# Substitution by substitution: a nanobody against a PEGA domain-containing protein

The target is a PEGA domain-containing protein from Gammaproteobacteria.

Target sequence: MLNRLLTNLRVIALISTCLTLTACGAHYGAARFVSDPPGAEVINLDDGTVIGTTPVTMFWKDSTGTRQMVPIRLKKAGYYEKVSSFWLSMRHTSEKQALENAQVVEVSMQKKGE

Starting nanobody, numbered sequentially along the chain: QVQLVESGGGLVQAGDSLRLSCAASGRTFSDYYMGWFRQALGKEREFVAVISSSGRFTYYTDSVKGRFTISRDNAKNTVYLQMNSLKPEDTAVYYCARLKPKDLLDLTTDESYDYWGQGTQVTVSS

Co-folded model of the target and the binder:
């Protein structure tokens, strides 16, 4: 009985160690950008990457963080541009998992001359 | 509790340079985006510049782009605004501010910021 309990504690500790090692690996997050009206170009201002035109989904990979603030620009002809930031959750362990659970970022656009 | 104290303002001539500093007290300065705003006499407070927590992202209002540079030193809990080629229209009280720790914020409106300094006067004579 004691040997079985000690064996179970060692296995639990080993599993915990493996989990902490994988938690120090790559972290993923994803966001789906939606605007009103749709058709706004989304730019990641941290690195200048053109993400795409709303509605559009993007993923991020980071080796250390569990959250990051992402600065973005939305541009659409006839509308004032929006420069905003949002908190991206970096909780996923793969690109596929992140994309399947993308957080929604909704931005309302203001038409020029109104 | 966070306190922000601006310094380095003064009276200068057009074409001169001036460097503003914003000393932050409190913990976790390095976790926050920081901004500079200014308010000219009789006008609304307006956005000037913002810098990300790491310093990698910066953004400027069009009228100062290419002339002003925002920077930070997280070891000293300080944000800087280097102002070159100053013009009379740059005359204002300059405020340092900290971005709220909220989801989705417009970086260019003062409503997105929760702590403000008392301001430092910059006067540019022709």
């Amino acid at each position: 009985m004691l040997n079985r309990l000690l064996t179970n504690l060692r296995v639990i500790a080993l599993i915990s160690t493996c989990l902490t090692l994988t938690a120090c690996g790559a972290h993923y997050g994803a966001a789906r950008f939606v605007s009103d009206p749709p058709g706004a170009e989304v730019i990641n201002l941290d690195d200048g990457t053109v993400i795409g035109t709303t509605p559009v989904t993007m993923f991020w990979k980071d080796s250390t963080g569990t959250r990051q603030m992402v600065p973005i620009r939305l541009k659409k002809a006839g509308y004032y541009e929006k420069v905003s930031s949002f908190w991206l959750s970096m909780r996923h362990t793969s690109e596929k998992q992140a994309l399947e659970n993308a957080q929604v970022v909704e931005v309302s656009m203001q038409k020029k001359g109104e | 509790q966070v306190q922000l104290v601006e310094s380095g303002g003064g009276l200068v001539q057009a074409g001169d340079s001036l460097r503003l500093s914003c000393a932050a007290s409190g913990r976790t300065f390095s976790d926050y985006y920081m901004g500079w705003f200014r308010q000219a006499l009789g006008k609304e407070r307006e956005f000037v510049a913002v810098i990300s927590s790491s310093g990698r992202f910066t953004y400027y209002t069009d009228s100062v782009k290419g002339r002003f540079t925002i920077s930070r030193d997280n070891a000293k809990n300080t944000v800087y605004l280097q102002m070159n080629s100053l013009k009379p229209e740059d005359t204002a009280v300059y405020y340092c501010a900290r971005l709220k720790p909220k989801d989705l914020l417009d970086l260019t409106t003062d409503e997105s910021y929760d702590y403000w300094g008392q301001g430092t006067q910059v006067t540019v004579s022709s």

Every structure and binding effect described here is predicted by computer, and none has been measured in a laboratory.

## Candidate 1: L99F/L104M/L107I

Three leucines change in the binder's CDR3 loop. Leu99 rests against target Met69 and Leu104 against target Val105, while Leu107 forms a backbone hydrogen bond with target Val83 and lies over Ser84 and Ser85.

The combination is predicted to be harmful, so the starting design remains the incumbent, the best so far. The variant cannot be placed reliably on the target. All three replacements are hydrophobic, which suggests that shape matters at one or more of these sites.

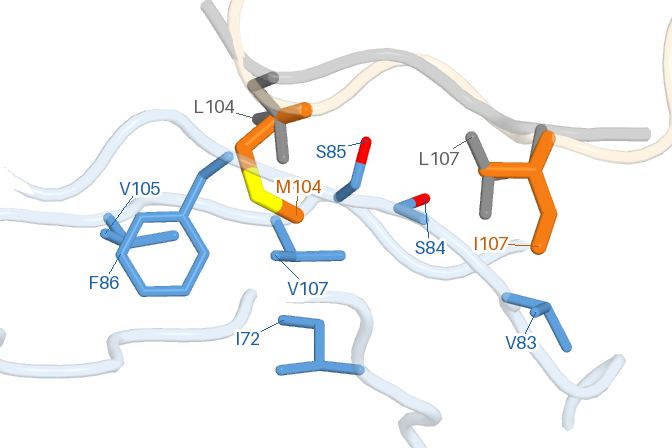
L104M and L107I near target Val83, Ser84, Ser85 and Val105, with old side chains gray, new ones orange and target residues blue. Dashes in these pictures mark polar contacts in a single prediction; a bond that most other predictions lack is treated as absent in the text.

## Candidate 2: R56Q/Y59K/D106Q

In CDR2, binder Arg56 grazes target Asp46, and Tyr59 hydrogen-bonds to target Glu81 while leaning on Val83. In CDR3, Asp106 lightly contacts target Lys82, Val83 and Ser84.

This candidate is expected to be a much weaker binder, and no dependable binding geometry emerges. Losing the tyrosine ring or the negative charge near target Lys82 could be responsible, but the effects cannot be separated.

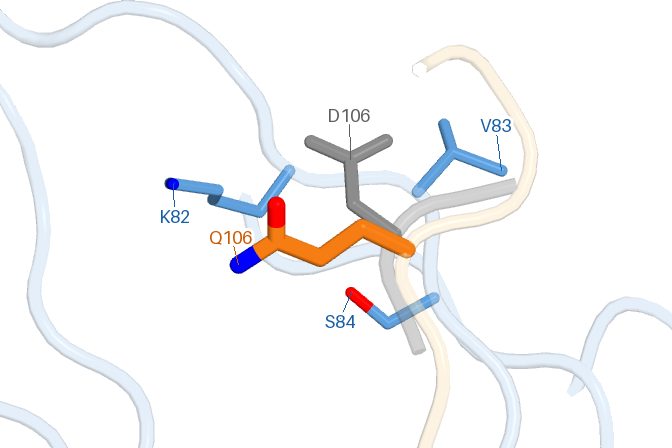
D106Q, laid onto the earlier design's pose, beside target Lys82, Val83 and Ser84.

## Candidate 3: F57L

Binder Phe57, in CDR2, sits against a hydrophobic patch formed by target Leu45, in a loop, and Pro71, in a strand.

Leucine is expected to hurt badly here, leaving the nanobody's position uncertain. It is still hydrophobic, but probably fits this patch less well than the broad, flat ring.

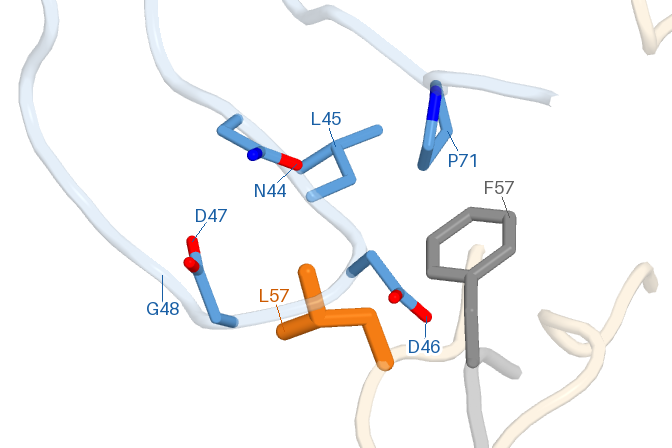
F57L with target Leu45, Asp46, Pro71 and their neighbors.

## Candidate 4: R56G/L99K/L107V

Binder Arg56 has only a glancing contact with target Asp46. Leu99 meets target Met69, and Leu107 runs along the target strand from Val83 to Ser85.

The predicted effect is strongly negative, with no trustworthy complex to inspect. Lysine brings a charge to a nonpolar contact, valine shortens the reach toward the strand, and glycine may loosen CDR2. Any of these could contribute.

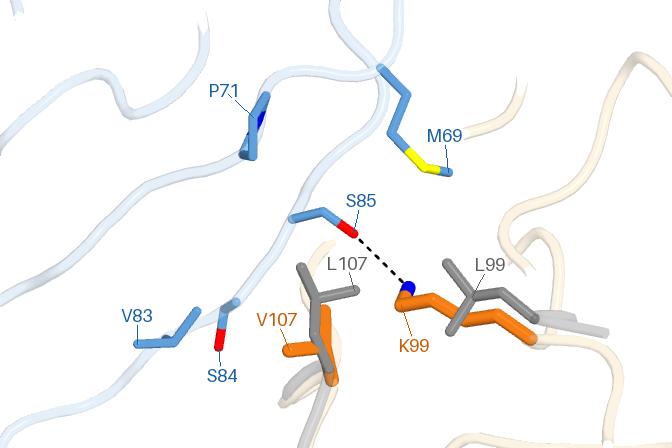
L107V and L99K near target Met69, Pro71 and Val83 through Ser85.

## Candidate 5: D31E/K100A/D103Y

Neither Asp31 in the binder's CDR1 nor Lys100 in its CDR3 has a lasting contact with the target. Binder Asp103 just brushes target Ser85 and Trp87.

Together, the substitutions are predicted to be helpful, and all three enter the new incumbent. Glu31 and Ala100 still make no consistent contact, but Tyr103 lies against target Trp87, and their backbones form a hydrogen bond. An aromatic ring suits tryptophan's broad surface and may steady CDR3 along the strand. That makes D103Y the likeliest contributor, though this candidate does not isolate it.

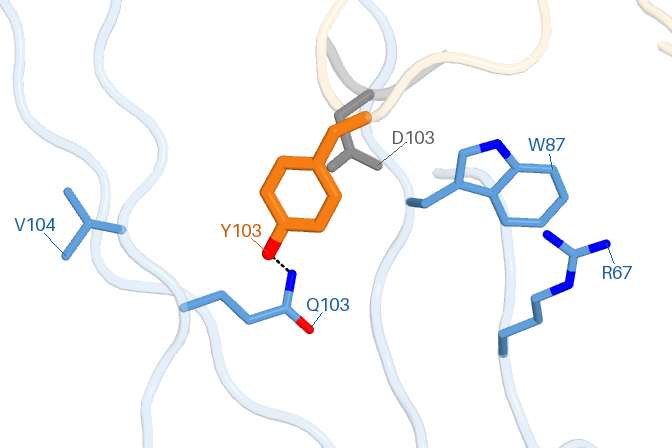
D103Y among target Arg67, Trp87, Gln103 and Val104.

## Candidate 6: Y33R/L99I/P101V

Binder Tyr33, in CDR1, and Leu99 both press against target Met69. Binder Pro101 skims target Trp87.

These changes are expected to hurt considerably, and the binding arrangement becomes uncertain. A charged arginine and a differently branched isoleucine may spoil the fit around the methionine, while removing proline could make CDR3 less rigid.

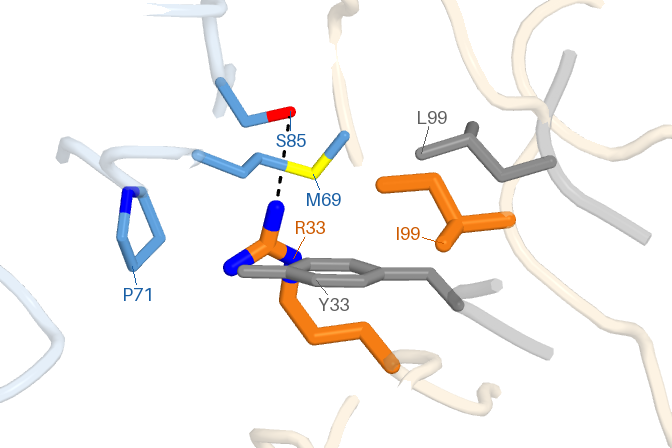
Y33R and L99I beside target Met69, Pro71 and Ser85.

## Candidate 7: L104D

In the incumbent, binder Leu104 nestles against target Phe86 and Val105.

Aspartate is predicted to be very harmful. No reliable placement is found, but the chemistry offers a likely reason: a carboxylate beside these nonpolar side chains would give up water without gaining a partner for its charge.

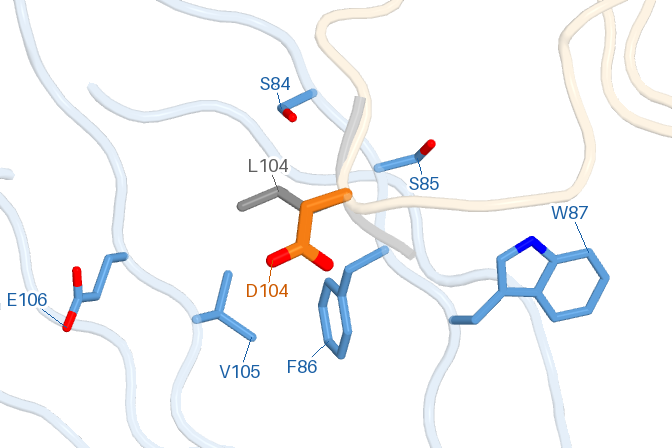
L104D with target Phe86, Val105 and surrounding residues.

## Candidate 8: L107F

Binder Leu107 shares a backbone hydrogen bond with target Val83 and covers the stretch from Val83 to Ser85.

With phenylalanine, the nanobody is expected to be a far weaker binder, and its contacts cannot be assigned with confidence. The ring may be too bulky or rigid for a place where the two backbones come so close.

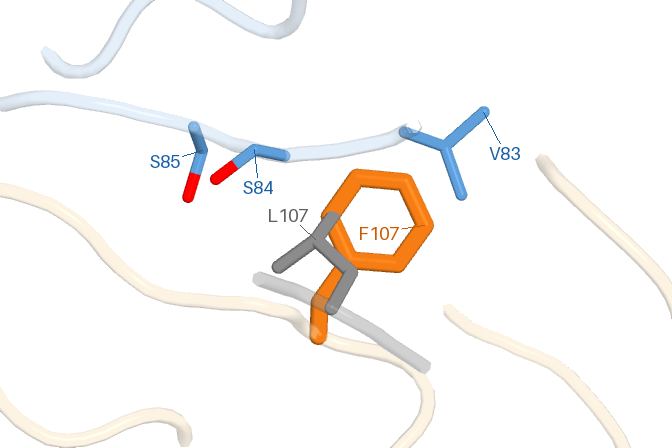
L107F against target Val83, Ser84 and Ser85.

## Candidate 9: Y59R/L105M/D106Y

Binder Tyr59 contacts target Glu81 and Val83, and Leu105 pairs its backbone with that of target Ser85. In the incumbent, Asp106 forms a salt bridge with target Lys82.

The predicted effect is large and negative, with no well-defined complex. Tyrosine cannot preserve the salt bridge, and arginine may be a poor substitute for a ring beside Val83. As in candidate 2, binder positions 59 and 106 change together, so neither can be singled out.

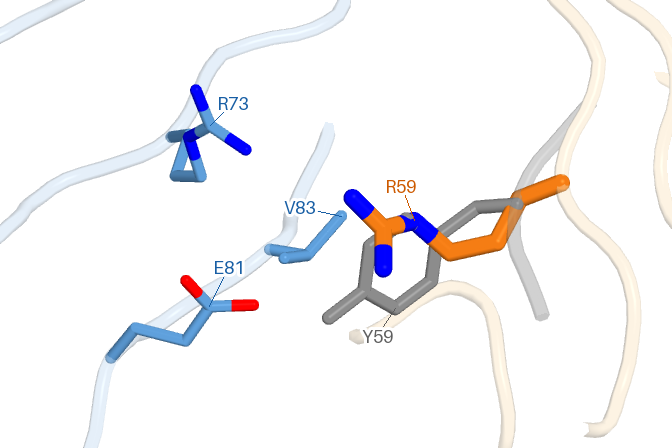
Y59R near target Arg73, Glu81 and Val83.

## Candidate 10: Y103S

Binder Tyr103 engages target Trp87 through both close packing and a backbone hydrogen bond.

Trimming it to serine is expected to hurt. Ser103 makes only faint contact with target Ser85, Phe86 and Trp87, and the backbone bond disappears. Serine has the same backbone groups, so the larger side chain probably helps hold them in position.

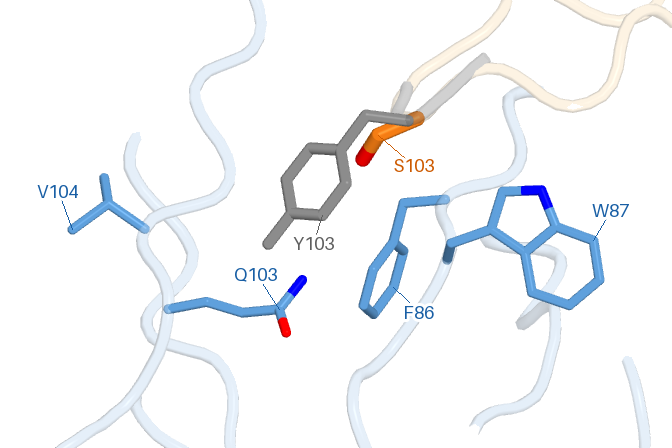
Y103S with target Phe86, Trp87, Gln103 and Val104.

## Candidate 11: K102E

This substitution reverses the charge of binder Lys102, a CDR3 residue in marginal contact with target Trp87.

The change is expected to help, and Glu102 is carried forward. Its contact with Trp87 is just as slight, so direct contacts do not explain the gain. Longer-range electrostatics or a shift in the loop's preferred shape are possibilities.

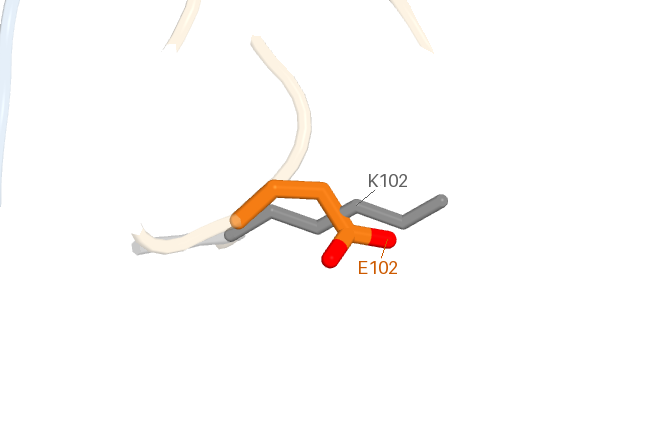
K102E, with no target residue close enough to be drawn.

## Candidate 12: Y59H/L105N

Binder Tyr59 hydrogen-bonds to target Glu81 and rests on Val83. Binder Leu105 holds target Ser85 backbone to backbone.

The predicted effect is positive, and this candidate becomes the incumbent. His59 stays against Val83 without the Glu81 bond, and Asn105 keeps the backbone bond to Ser85. Nearby, binder Leu104 loses its packing with target Val105. A smaller ring seems sufficient at 59, and a backbone bond need not depend on leucine. That may account for the changes being tolerated, but the contacts leave the improvement unexplained.

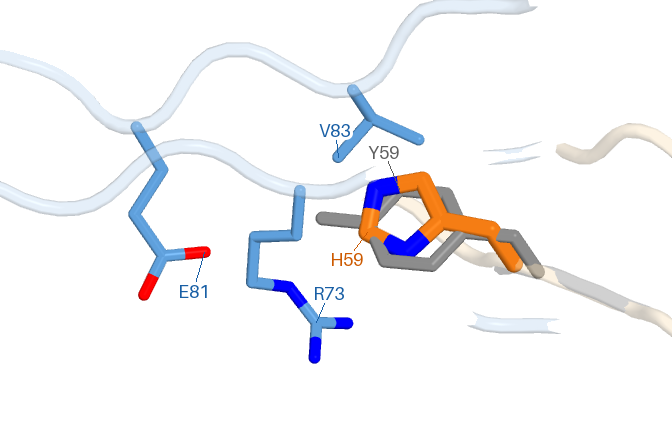
Y59H near target Arg73, Glu81 and Val83.

## Candidate 13: Y103V

Besides its packing and backbone bond with target Trp87, binder Tyr103 now hydrogen-bonds to target Gln103 and to the backbone of target Val104.

Valine is predicted to be severely harmful. Val103 retains the backbone bond to Trp87 but loses the other interactions. Backbone pairing alone appears insufficient, and a short hydrophobic side chain probably cannot cover the surface that the ring does.

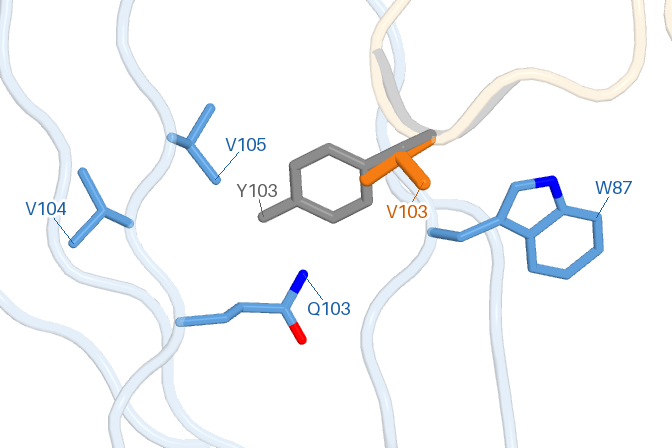
Y103V beside target Trp87, Gln103, Val104 and Val105.

## Candidate 14: F57V

Binder Phe57 still occupies the patch formed by target Leu45 and Pro71.

The valine variant is expected to be a weaker binder. Val57 contacts target Leu45, Asp46 and Pro71, and binder Tyr33 now reaches Pro71 as well. Touching more residues need not mean a better fit: as with leucine, the smaller aliphatic side chain probably fills the patch less well than phenylalanine.

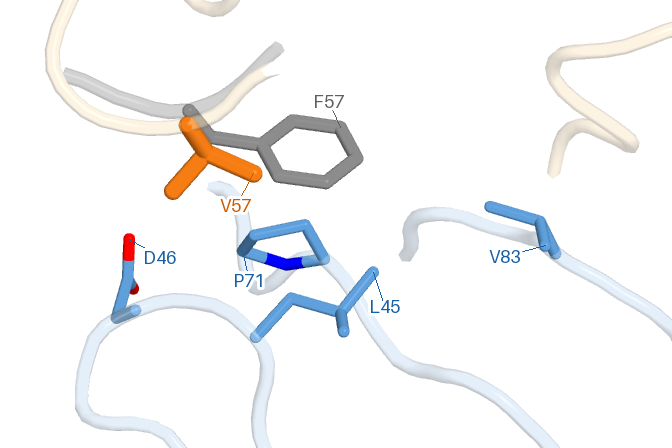
F57V with target Leu45, Asp46, Pro71 and Val83.

## Candidate 15: Y103F

This substitution removes only the hydroxyl from binder Tyr103, which lies on target Trp87 and hydrogen-bonds to target Gln103 and the Val104 backbone.

It is predicted to be harmless but no real gain, so the incumbent keeps tyrosine. Phe103 preserves the packing and backbone bond with Trp87 and leans against Gln103, while binder Leu104 regains contact with target Val105. The hydrogen bonds to Gln103 and Val104 are gone. The ring therefore seems to matter most, although the added packing may offset the lost bonds.

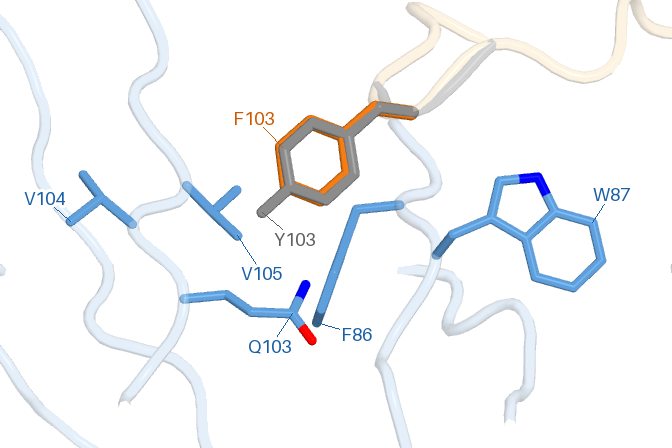
Y103F among target Phe86, Trp87 and Gln103 through Val105.

## Candidate 16: P101W/L107Q

Binder Pro101 sits at the fringe of target Trp87. Binder Leu107 pairs with the backbone of target Val83 and lies across Val83, Ser84 and Ser85.

The pair is expected to hurt greatly, and no credible bound arrangement results. Polar glutamine may be a poor match for leucine's site, or bulky tryptophan may distort a loop that proline constrained.

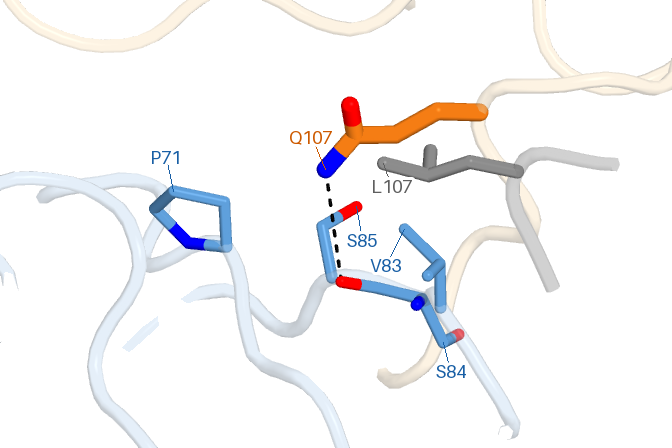
L107Q near target Pro71, Val83, Ser84 and Ser85.

## Candidate 17: Y103E

Glutamate replaces binder Tyr103, which contacts target Trp87, Gln103 and Val104.

The predicted effect is sharply negative. Glu103 keeps only the backbone bond to Trp87, and its flexible, charged side chain probably cannot replace a ring against tryptophan. The same amino acid is predicted to help next door at binder position 102, so adding negative charge is no general recipe.

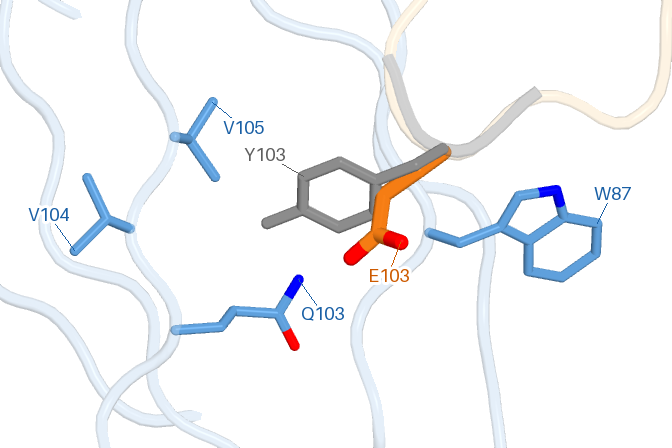
Y103E beside target Trp87, Gln103, Val104 and Val105.

## What this target wants from a binder

The best design overall is candidate 12, which carries D31E/Y59H/K100A/K102E/D103Y/L105N. It is expected to be a much stronger binder than the starting nanobody, and its interface is predicted with confidence.

Final sequence: QVQLVESGGGLVQAGDSLRLSCAASGRTFSEYYMGWFRQALGKEREFVAVISSSGRFTHYTDSVKGRFTISRDNAKNTVYLQMNSLKPEDTAVYYCARLAPEYLNDLTTDESYDYWGQGTQVTVSS

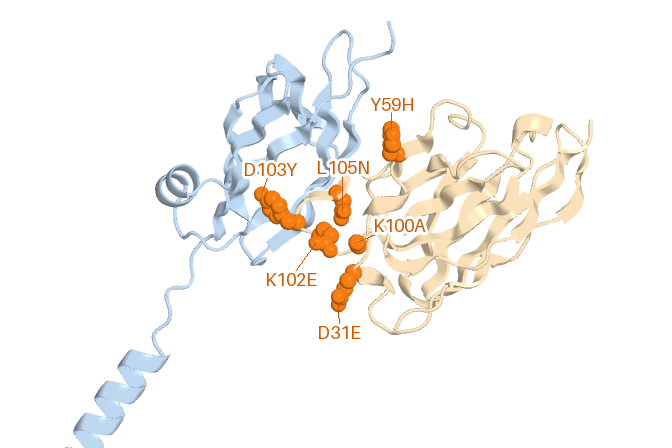
The final complex, with the target pale blue, the binder pale orange and side chains that differ from the start as orange spheres.

The predictions favor a CDR3 that runs along a target strand, with binder positions 103, 105 and 107 pairing their backbones with target Trp87, Ser85 and Val83, respectively. Position 103 does best with an aromatic ring, either tyrosine or phenylalanine, and position 105 accepts asparagine. Leucine is preferred at 107, although only phenylalanine is tested there alone. Between them, binder Asp106 supplies a negative charge for target Lys82.

Around this strand, the favored design places Phe57 against target Leu45 and Pro71, a histidine ring at 59 against target Val83, and Tyr33 and Leu99 against target Met69. Support for binder positions 33, 59, 99, 105 and 106 is less direct, since they change only in combinations. Glutamate is favored over lysine at 102, with no contact to explain why.

The predictions argue against replacing the binder's rings at 57 or 103 with nonaromatic side chains, putting aspartate at 104, or enlarging Leu107 to phenylalanine. Keeping a side chain hydrophobic does not appear to be enough for this target unless its shape also fits.